# Mutating a nanobody against an EAL domain-containing protein

The target was an EAL domain-containing protein from Pseudomonadota, possibly just one domain of it.

Target sequence: MSMAFQPIVDNAKHQIYAYEALVRGPKEEPAGFILNQINDRNRYFFDQAARVTAIRLAAELGLSSSDCQTMLSINFMPNAIYNPKTCIRATIEAAKLYHFDLNRLIFEVAEAEKIVDRNHLMNIIDVYRYHGFTIAL

Starting nanobody: QVQLVESGGGLVQSGDSLRLSCTASGRLSSYFMMGWYRQAPGKRRELVADIFGFGITNYADSVKGRFTISRDNTKDTVYLQMNSLKPEDTAVYYCNAISGDDDRMYWGKGTQVTVSS

Computed backbone of the complex, before any changes:
Amino acid sequence: MSMAFQPIVDNAKHQIYAYEALVRGPKEEPAGFILNQINDRNRYFFDQAARVTAIRLAAELGLSSSDCQTMLSINFMPNAIYNPKTCIRATIEAAKLYHFDLNRLIFEVAEAEKIVDRNHLMNIIDVYRYHGFTIAL
Amino acid sequence: QVQLVESGGGLVQSGDSLRLSCTASGRLSSYFMMGWYRQAPGKRRELVADIFGFGITNYADSVKGRFTISRDNTKDTVYLQMNSLKPEDTAVYYCNAISGDDDRMYWGKGTQVTVSS
């Protein structure tokens, strides 16, 4: 699994505000190559692996530098999360490993996700915001 | 608790091959991600290769075509086959895994690989 990074522009400032990490196959195949392999049994594993991979690759491109203010947007799957407090552990450890400030991480609900339980989503948002993450809906 | 035990490091000459093994406690199917990192003196730890729970593999550009990551679920072991070794491959090699049981990242103690000219 790899990532492509798409700029998100602040239209008012004409500046790059964030990069969105978009999943790709290991040979840069389109997202469908990976997403078509996701099922109910592996969805949580994929979601966790995608977060760690996005942080690593962004850091390797220089986004983790203390001089950089640009955000990293990571797509995630709220319906795959059973315990929001535990699901961020590997994310926090990856950010520490690559010196990526947690306040520069945006978690965005993946476009394909249909939210089934809004109370569960709000609990995820509260937990993630408590740890310094930004949530985008 | 996850335990990762590396083996297979050593001193070899340039052009030689070496095979690293990482044996995990518990079943390999429980891990989101397993892989190999390396750290040379004065350098940051870098990814060498990883393998996901559904079998997709990735490699650092510096090792593509020379190194192969694989797994044996019957032995709960991940392998790194290292061919055409170069002096710049000299490092401590660490096994890494992310557990689906507790969502934590685990590291082995590392195994030294030294490639002489």
């Amino acid at each position: 699994m790899s990532m492509a990074f798409q700029p998100i522009v602040d239209n008012a400032k004409h500046q790059i505000y964030a990069y969105e990490a978009l999943v790709r196959g290991p040979k840069e195949e389109p997202a469908g190559f990976i997403l078509n392999q996701i099922n109910d049994r592996n969805r949580y594993f994929f979601d966790q692996a995608a977060r760690v991979t996005a942080i690593r690759l962004a850091a390797e491109l220089g986004l983790s530098s203390s001089d950089c203010q640009t955000m990293l947007s990571i797509n995630f799957m709220p319906n795959a999360i059973y315990n929001p407090k535990t699901c961020i552990r590997a994310t926090i450890e990856a950010a520490k490993l690559y010196h990526f400030d947690l306040n520069r991480l945006i978690f965005e609900v993946a476009e394909a996700e249909k939210i089934v339980d809004r109370n569960h989503l709000m609990n995820i948002i509260d937990v993630y915001r408590y740890h310094g993450f930004t949530i985008a809906l | 608790q996850v335990q990762l035990v590396e083996s297979g490091g050593g001193l070899v000459q340039s052009g030689d091959s070496l095979r690293l093994s990482c044996t995990a406690s518990g079943r390999l199917s429980s891990y989101f991600m397993m892989g190999w990192y390396r750290q040379a003196p004065g350098k940051r730890r870098e990814l060498v290769a990883d393998i996901f729970g559904f079998g997709i593999t990735n490699y650092a550009d510096s090792v593509k075509g020379r190194f192969t990551i694989s797994r044996d679920n019957t032995k709960d072991t991940v392998y790194l086959q290292m061919n055409s070794l170069k002096p710049e491959d000299t490092a401590v090699y660490y096994c890494n895994a992310i557990s689906g049981d507790d969502d934590r990242m685990y590291w082995g103690k590392g195994t030294q690989v030294t490639v002489s000219s």

All structures and binding changes here were computed, and none was measured. Residues are numbered sequentially along each chain, not by an antibody scheme.

The starting nanobody sat on a mostly helical surface. In CDR1, F32 and M33 lay against target F45, Q48 and V52. CDR2 reached target M1, P26, F46 and A49, while CDR3 hydrogen-bonded to target Y44, T86, R89 and A90. The framework took part too, with Y37, R44, L47 and W107 meeting target R56 and the stretch from L97 to H99. This design was the first baseline, the best design so far on which each variant was built and against which it was judged.

1. I56Y replaced a CDR2 isoleucine that rested on target M1 and P26. Predicted binding was about the same, and the baseline stayed. The tyrosine touched target P26, F33 and I34 and hydrogen-bonded to Q37, but both it and binder N58 lacked the earlier packing on target M1. The gains and losses may have cancelled.

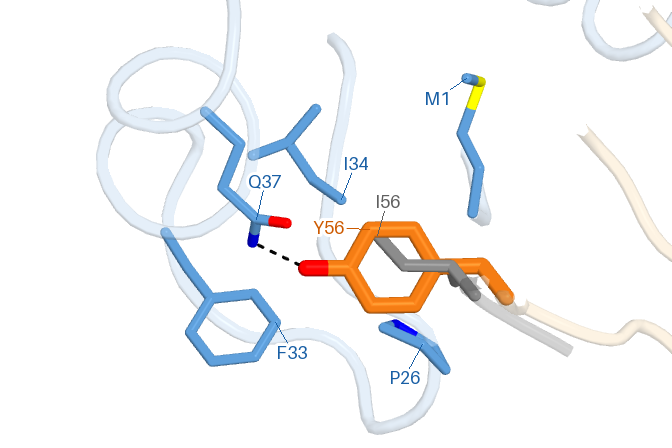
I56Y near target M1, P26, F33, I34 and Q37, with the old side chain gray, the new one orange and target residues blue. Only one of the repeated predictions is pictured each time, with dashes for its possible hydrogen bonds; the text goes by what most predictions agree on, which may be fewer bonds.

2. Y31F and G53F changed a CDR1 tyrosine that grazed target F45 and a CDR2 glycine with no lasting contact. The predicted gain was large, and this variant became the baseline. Binder F53 settled against target N42, F45 and F46, taking over the F46 contact from binder F54, while binder F31 made no consistent contact. Covering an aromatic patch with a new ring was the likeliest cause, although neither mutation was tested alone.

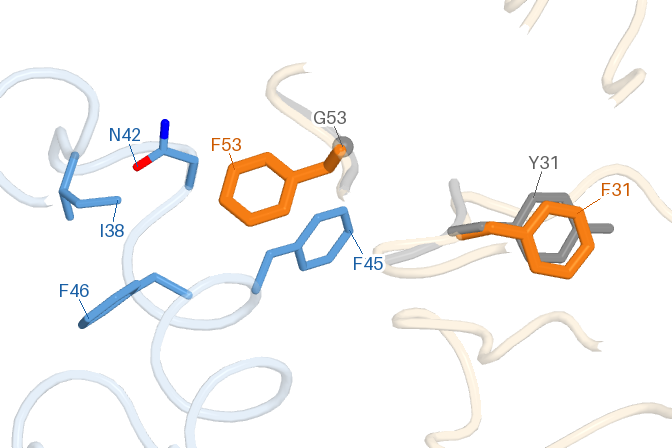
G53F and Y31F with target I38, N42, F45 and F46.

3. D103N altered a CDR3 aspartate that hydrogen-bonded to target Y44 and T86 and, backbone to backbone, to A90. Predicted binding was stronger, so the mutation was carried forward. Asparagine kept the Y44 and A90 bonds and now bonded to the backbone of T86. Its amide can donate a hydrogen bond, which a charged aspartate cannot, and this probably suited the site.

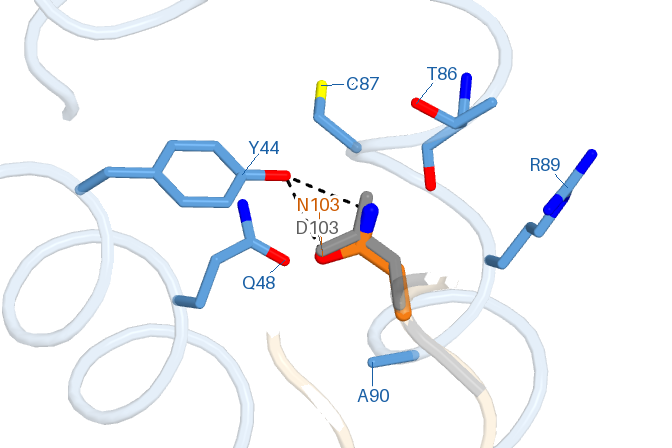
D103N with target Y44, T86, R89 and A90.

4. N103G removed the side chain that bonded to target Y44 and T86. This was predicted to be harmful, and asparagine stayed. Glycine retained only the backbone bond to target A90, suggesting that the side chain's packing and hydrogen bonds mattered.

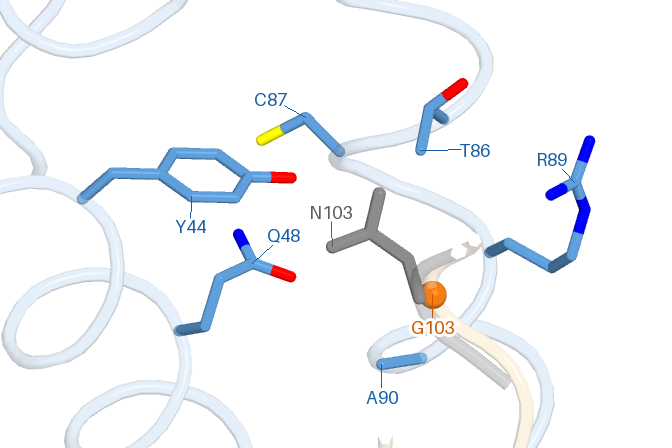
N103G with target Y44, T86, R89 and A90.

5. N103E offered the same target partners, Y44 and T86, a longer, acidic side chain. It was predicted to diminish binding and was dropped. Glutamate still bonded to Y44 and also reached target R89, but it lost the bond to the T86 backbone. Like aspartate, it may have fallen short for want of a donor.

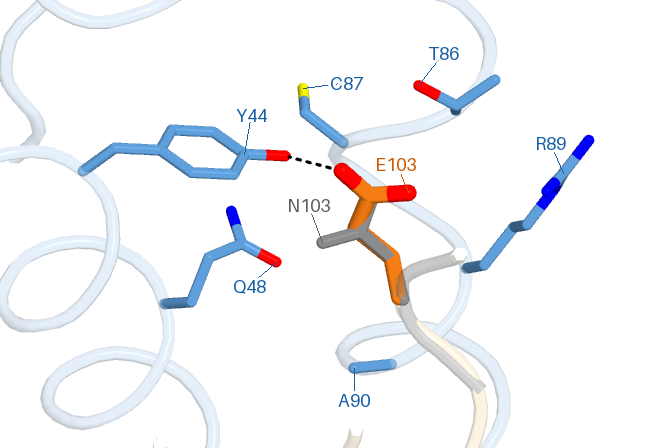
N103E with target Y44, T86, R89 and A90.

6. F52W enlarged a CDR2 ring that lay against target M1 and A49. Predicted binding was far weaker, leaving the baseline in place. Tryptophan touched target A49 and V52 but left M1, and binder F32 and M33 both lost contact with target A49. The bulkier ring probably crowded its neighbours out of position.

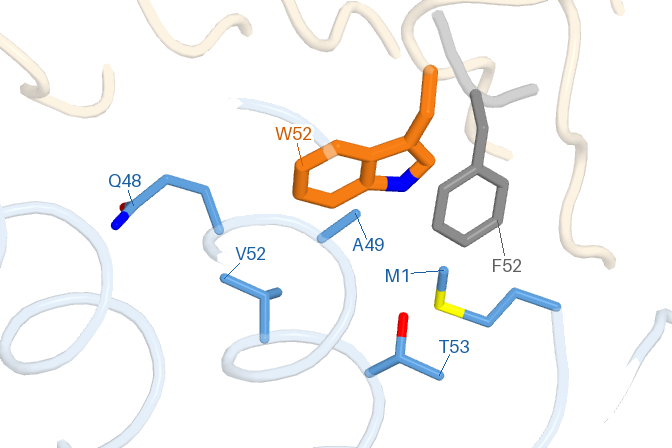
F52W with target M1, A49 and V52.

7. D50S and F53Y changed two CDR2 residues: an aspartate that formed a salt bridge with target R56 in this baseline, and the phenylalanine on target N42, F45 and F46. The pair brought a large predicted loss and was discarded. Serine had no stable partner, and tyrosine held only target F45. The broken salt bridge, a hydroxyl ill suited to a largely nonpolar patch, or both could have been responsible.

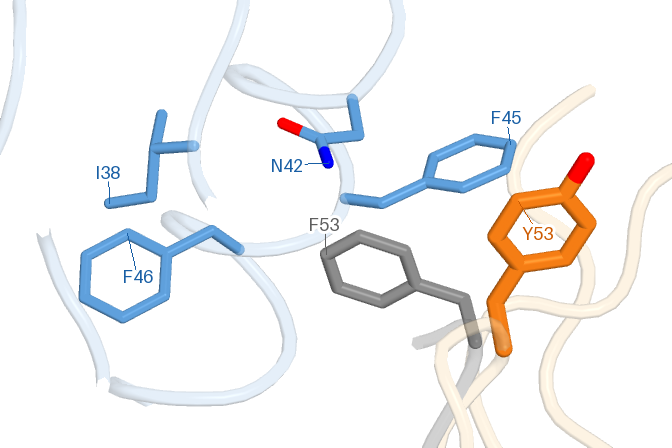
F53Y with target I38, N42, F45 and F46.

8. N103I and M105R replaced the asparagine bonded to target Y44 and T86 and a CDR3 methionine lying on target E93 and A94. Together they were predicted to be very damaging, and neither was kept. The variant could not be placed reliably on the target, so no contacts explain the result. Isoleucine's inability to form side-chain hydrogen bonds may have contributed.

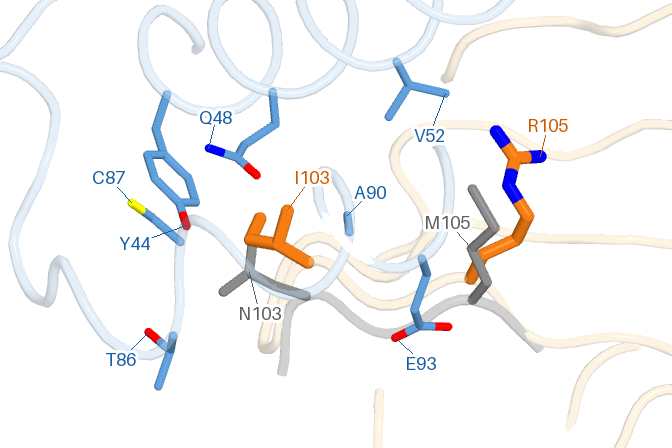
N103I and M105R laid onto the baseline's pose, with target Y44, V52, T86, A90 and E93.

9. F52L and M105F changed the ring touching target M1 and A49 and the methionine on target E93 and A94. The combination was predicted to be advantageous and became the baseline. Binder L52 touched only target M1, and binder N58 lost its hold on that residue. Binder F105, however, kept the methionine's contacts and added target V52 and A90. This wider nonpolar packing plausibly outweighed the losses, though the two mutations were never separated.

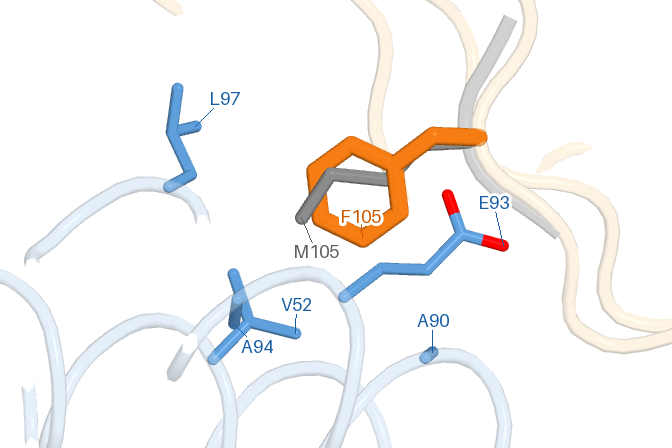
M105F with target V52, A90, E93, A94 and L97.

10. D50S, this time alone, replaced an aspartate that by now only brushed target R56. It was predicted to be harmless but offered no gain, so the baseline stood. Serine made no lasting contact, while binder N58 regained target M1. The result cast suspicion on F53Y in variant 7, but only tentatively, because that earlier baseline had a salt bridge to lose.

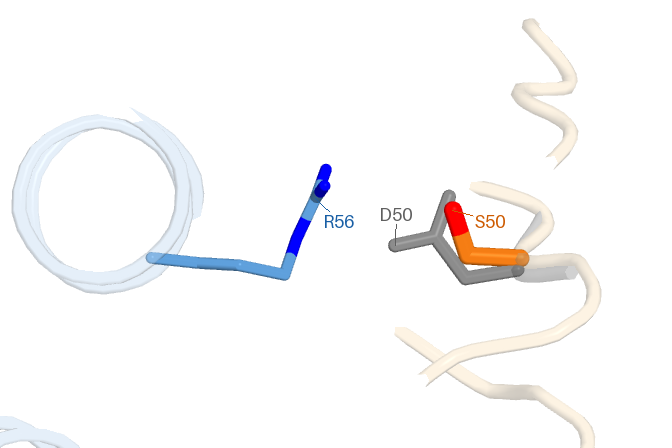
D50S with target R56.

11. I56V shortened the isoleucine on target M1 and P26. Predicted binding hardly moved, and the mutation was not adopted. Valine preserved both contacts and added target I34, apparently serving as a near-equivalent branched, nonpolar residue.

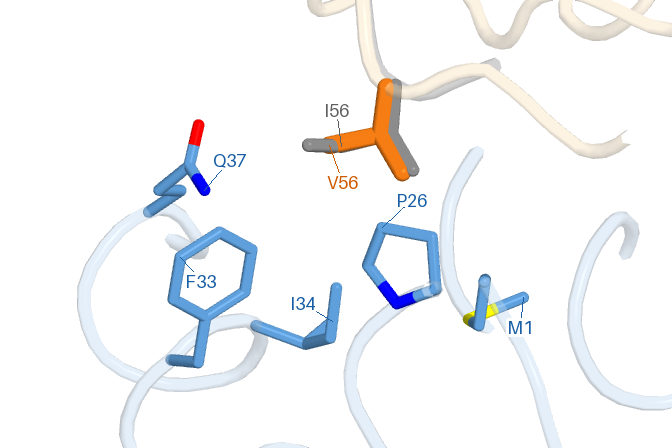
I56V with target M1, P26 and I34.

12. I56S swapped the same isoleucine, with its packing on target M1 and P26, for a small polar residue. The change was predicted to be tolerated, without displacing the baseline. Serine hydrogen-bonded to the backbone of target M1, and binder L52 picked up target A49, which may have offset the lost packing.

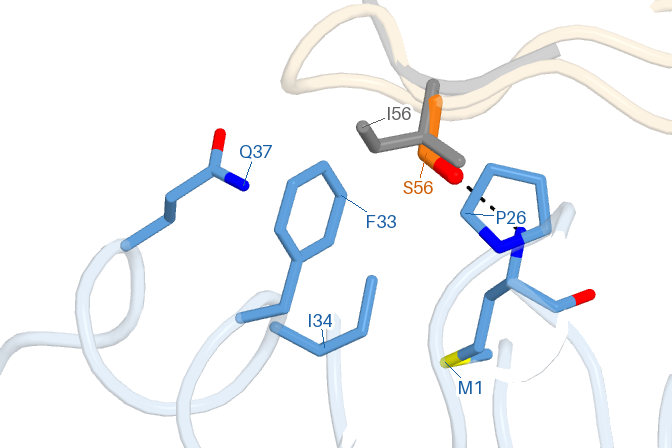
I56S with target M1, P26 and I34.

13. G100S added a side chain to a CDR3 glycine that lightly touched target Y44 and F45. The result was a predicted loss, and glycine remained. Serine lay against target F45, and binder R104 gained a salt bridge with target E93, so the contacts did not explain the outcome. Perhaps the loop needed a backbone shape that glycine adopts more easily.

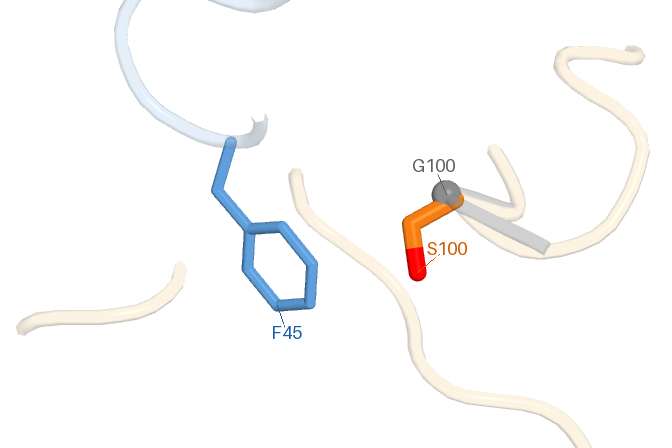
G100S with target F45.

14. I56G and R104I replaced the isoleucine on target M1 and P26 and a CDR3 arginine that lay against target R89 despite their like charges. Predicted binding was weaker, and both were set aside. Glycine had no consistent contact, I104 only skimmed target R89, and binder F105 lost its backbone hydrogen bond to target E93. These losses may have outweighed any relief from charge repulsion, but neither mutation could be singled out.

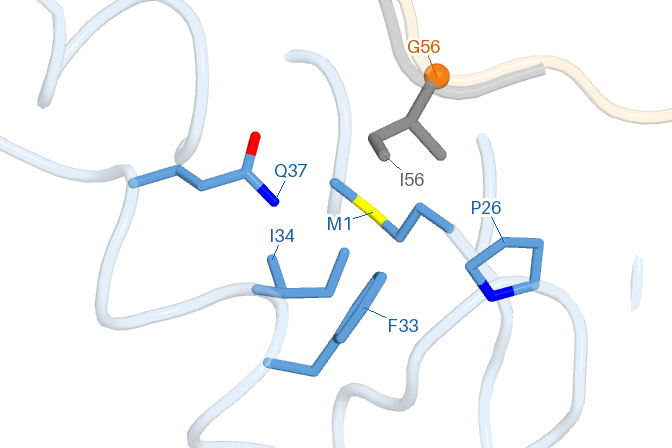
I56G with target M1, P26 and I34.

15. S30D and I56L changed a CDR1 serine resting on target F45 and the isoleucine on target M1 and P26. The pair was predicted to be neutral, and the baseline was retained. Leucine kept both of isoleucine's contacts, while aspartate only just reached target F45. The interface seemed to have changed too little to matter.

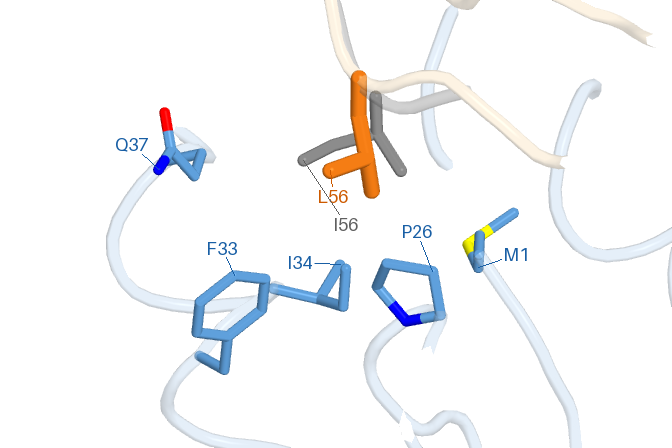
I56L with target M1, P26 and I34.

16. F32N and F54I replaced two binder rings, the first spanning target F45, Q48, A49 and V52 and the second target I34, Q37 and I38. A large predicted loss followed, and the variant was dropped. Asparagine retained only target F45, and isoleucine only target Q37. The smaller side chains probably left too much nonpolar surface uncovered, though each one's share was unknown.

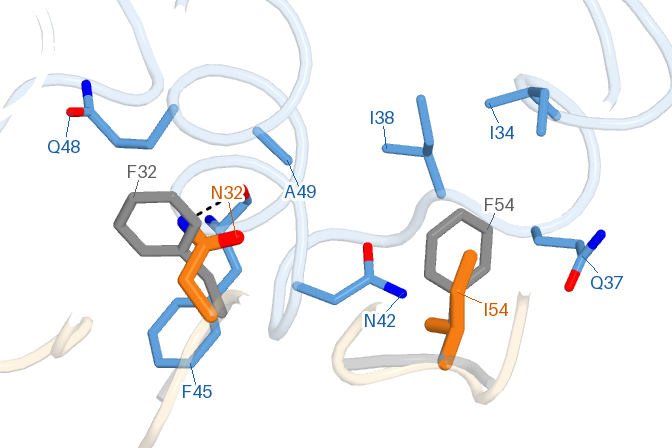
F32N and F54I with target I34, Q37, I38, F45, Q48 and A49.

The best design overall was variant 9, carrying Y31F, F52L, G53F, D103N and M105F. Its predicted binding was far stronger than the starting design's, and its interface was modelled with confidence.

Final nanobody: QVQLVESGGGLVQSGDSLRLSCTASGRLSSFFMMGWYRQAPGKRRELVADILFFGITNYADSVKGRFTISRDNTKDTVYLQMNSLKPEDTAVYYCNAISGDDNRFYWGKGTQVTVSS

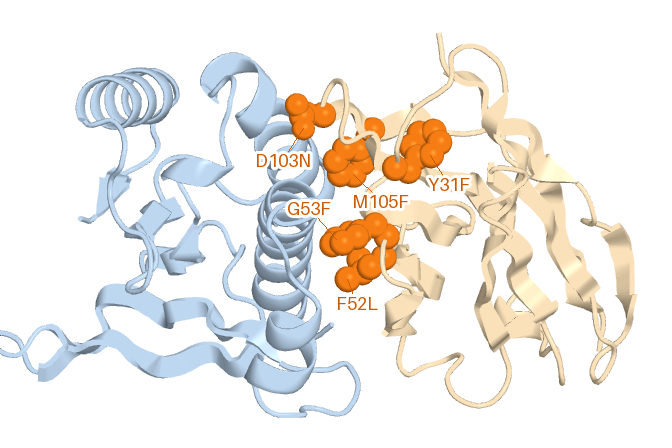
The final complex, with the target pale blue, the binder pale orange and the side chains that differ from the start as orange spheres.

Against this target, the predictions favored aromatic side chains spread over the helical surface. Binder F53 covered the patch at target F45 and F46, binder F32 and F54 lay on neighbouring stretches, and binder F105 spanned target V52, A90, E93 and A94. The evidence for each ring came from paired mutations. At binder position 103, single mutations favored asparagine, a neutral amide able to bond to both target Y44 and the T86 backbone, over aspartate, glutamate or glycine. The framework contacts near target R56 and L97 were present in the final design but were never tested by mutating their residues.

Binder position 56 was permissive, accepting tyrosine, valine, serine or leucine with little predicted change. Elsewhere in the binder, the predictions argued against tryptophan at 52, serine in place of G100, and shrinking F32 and F54 together. With less certainty, since each came with a second mutation, they also disfavored tyrosine at 53, glycine at 56, isoleucine at 103 or 104, and arginine at 105.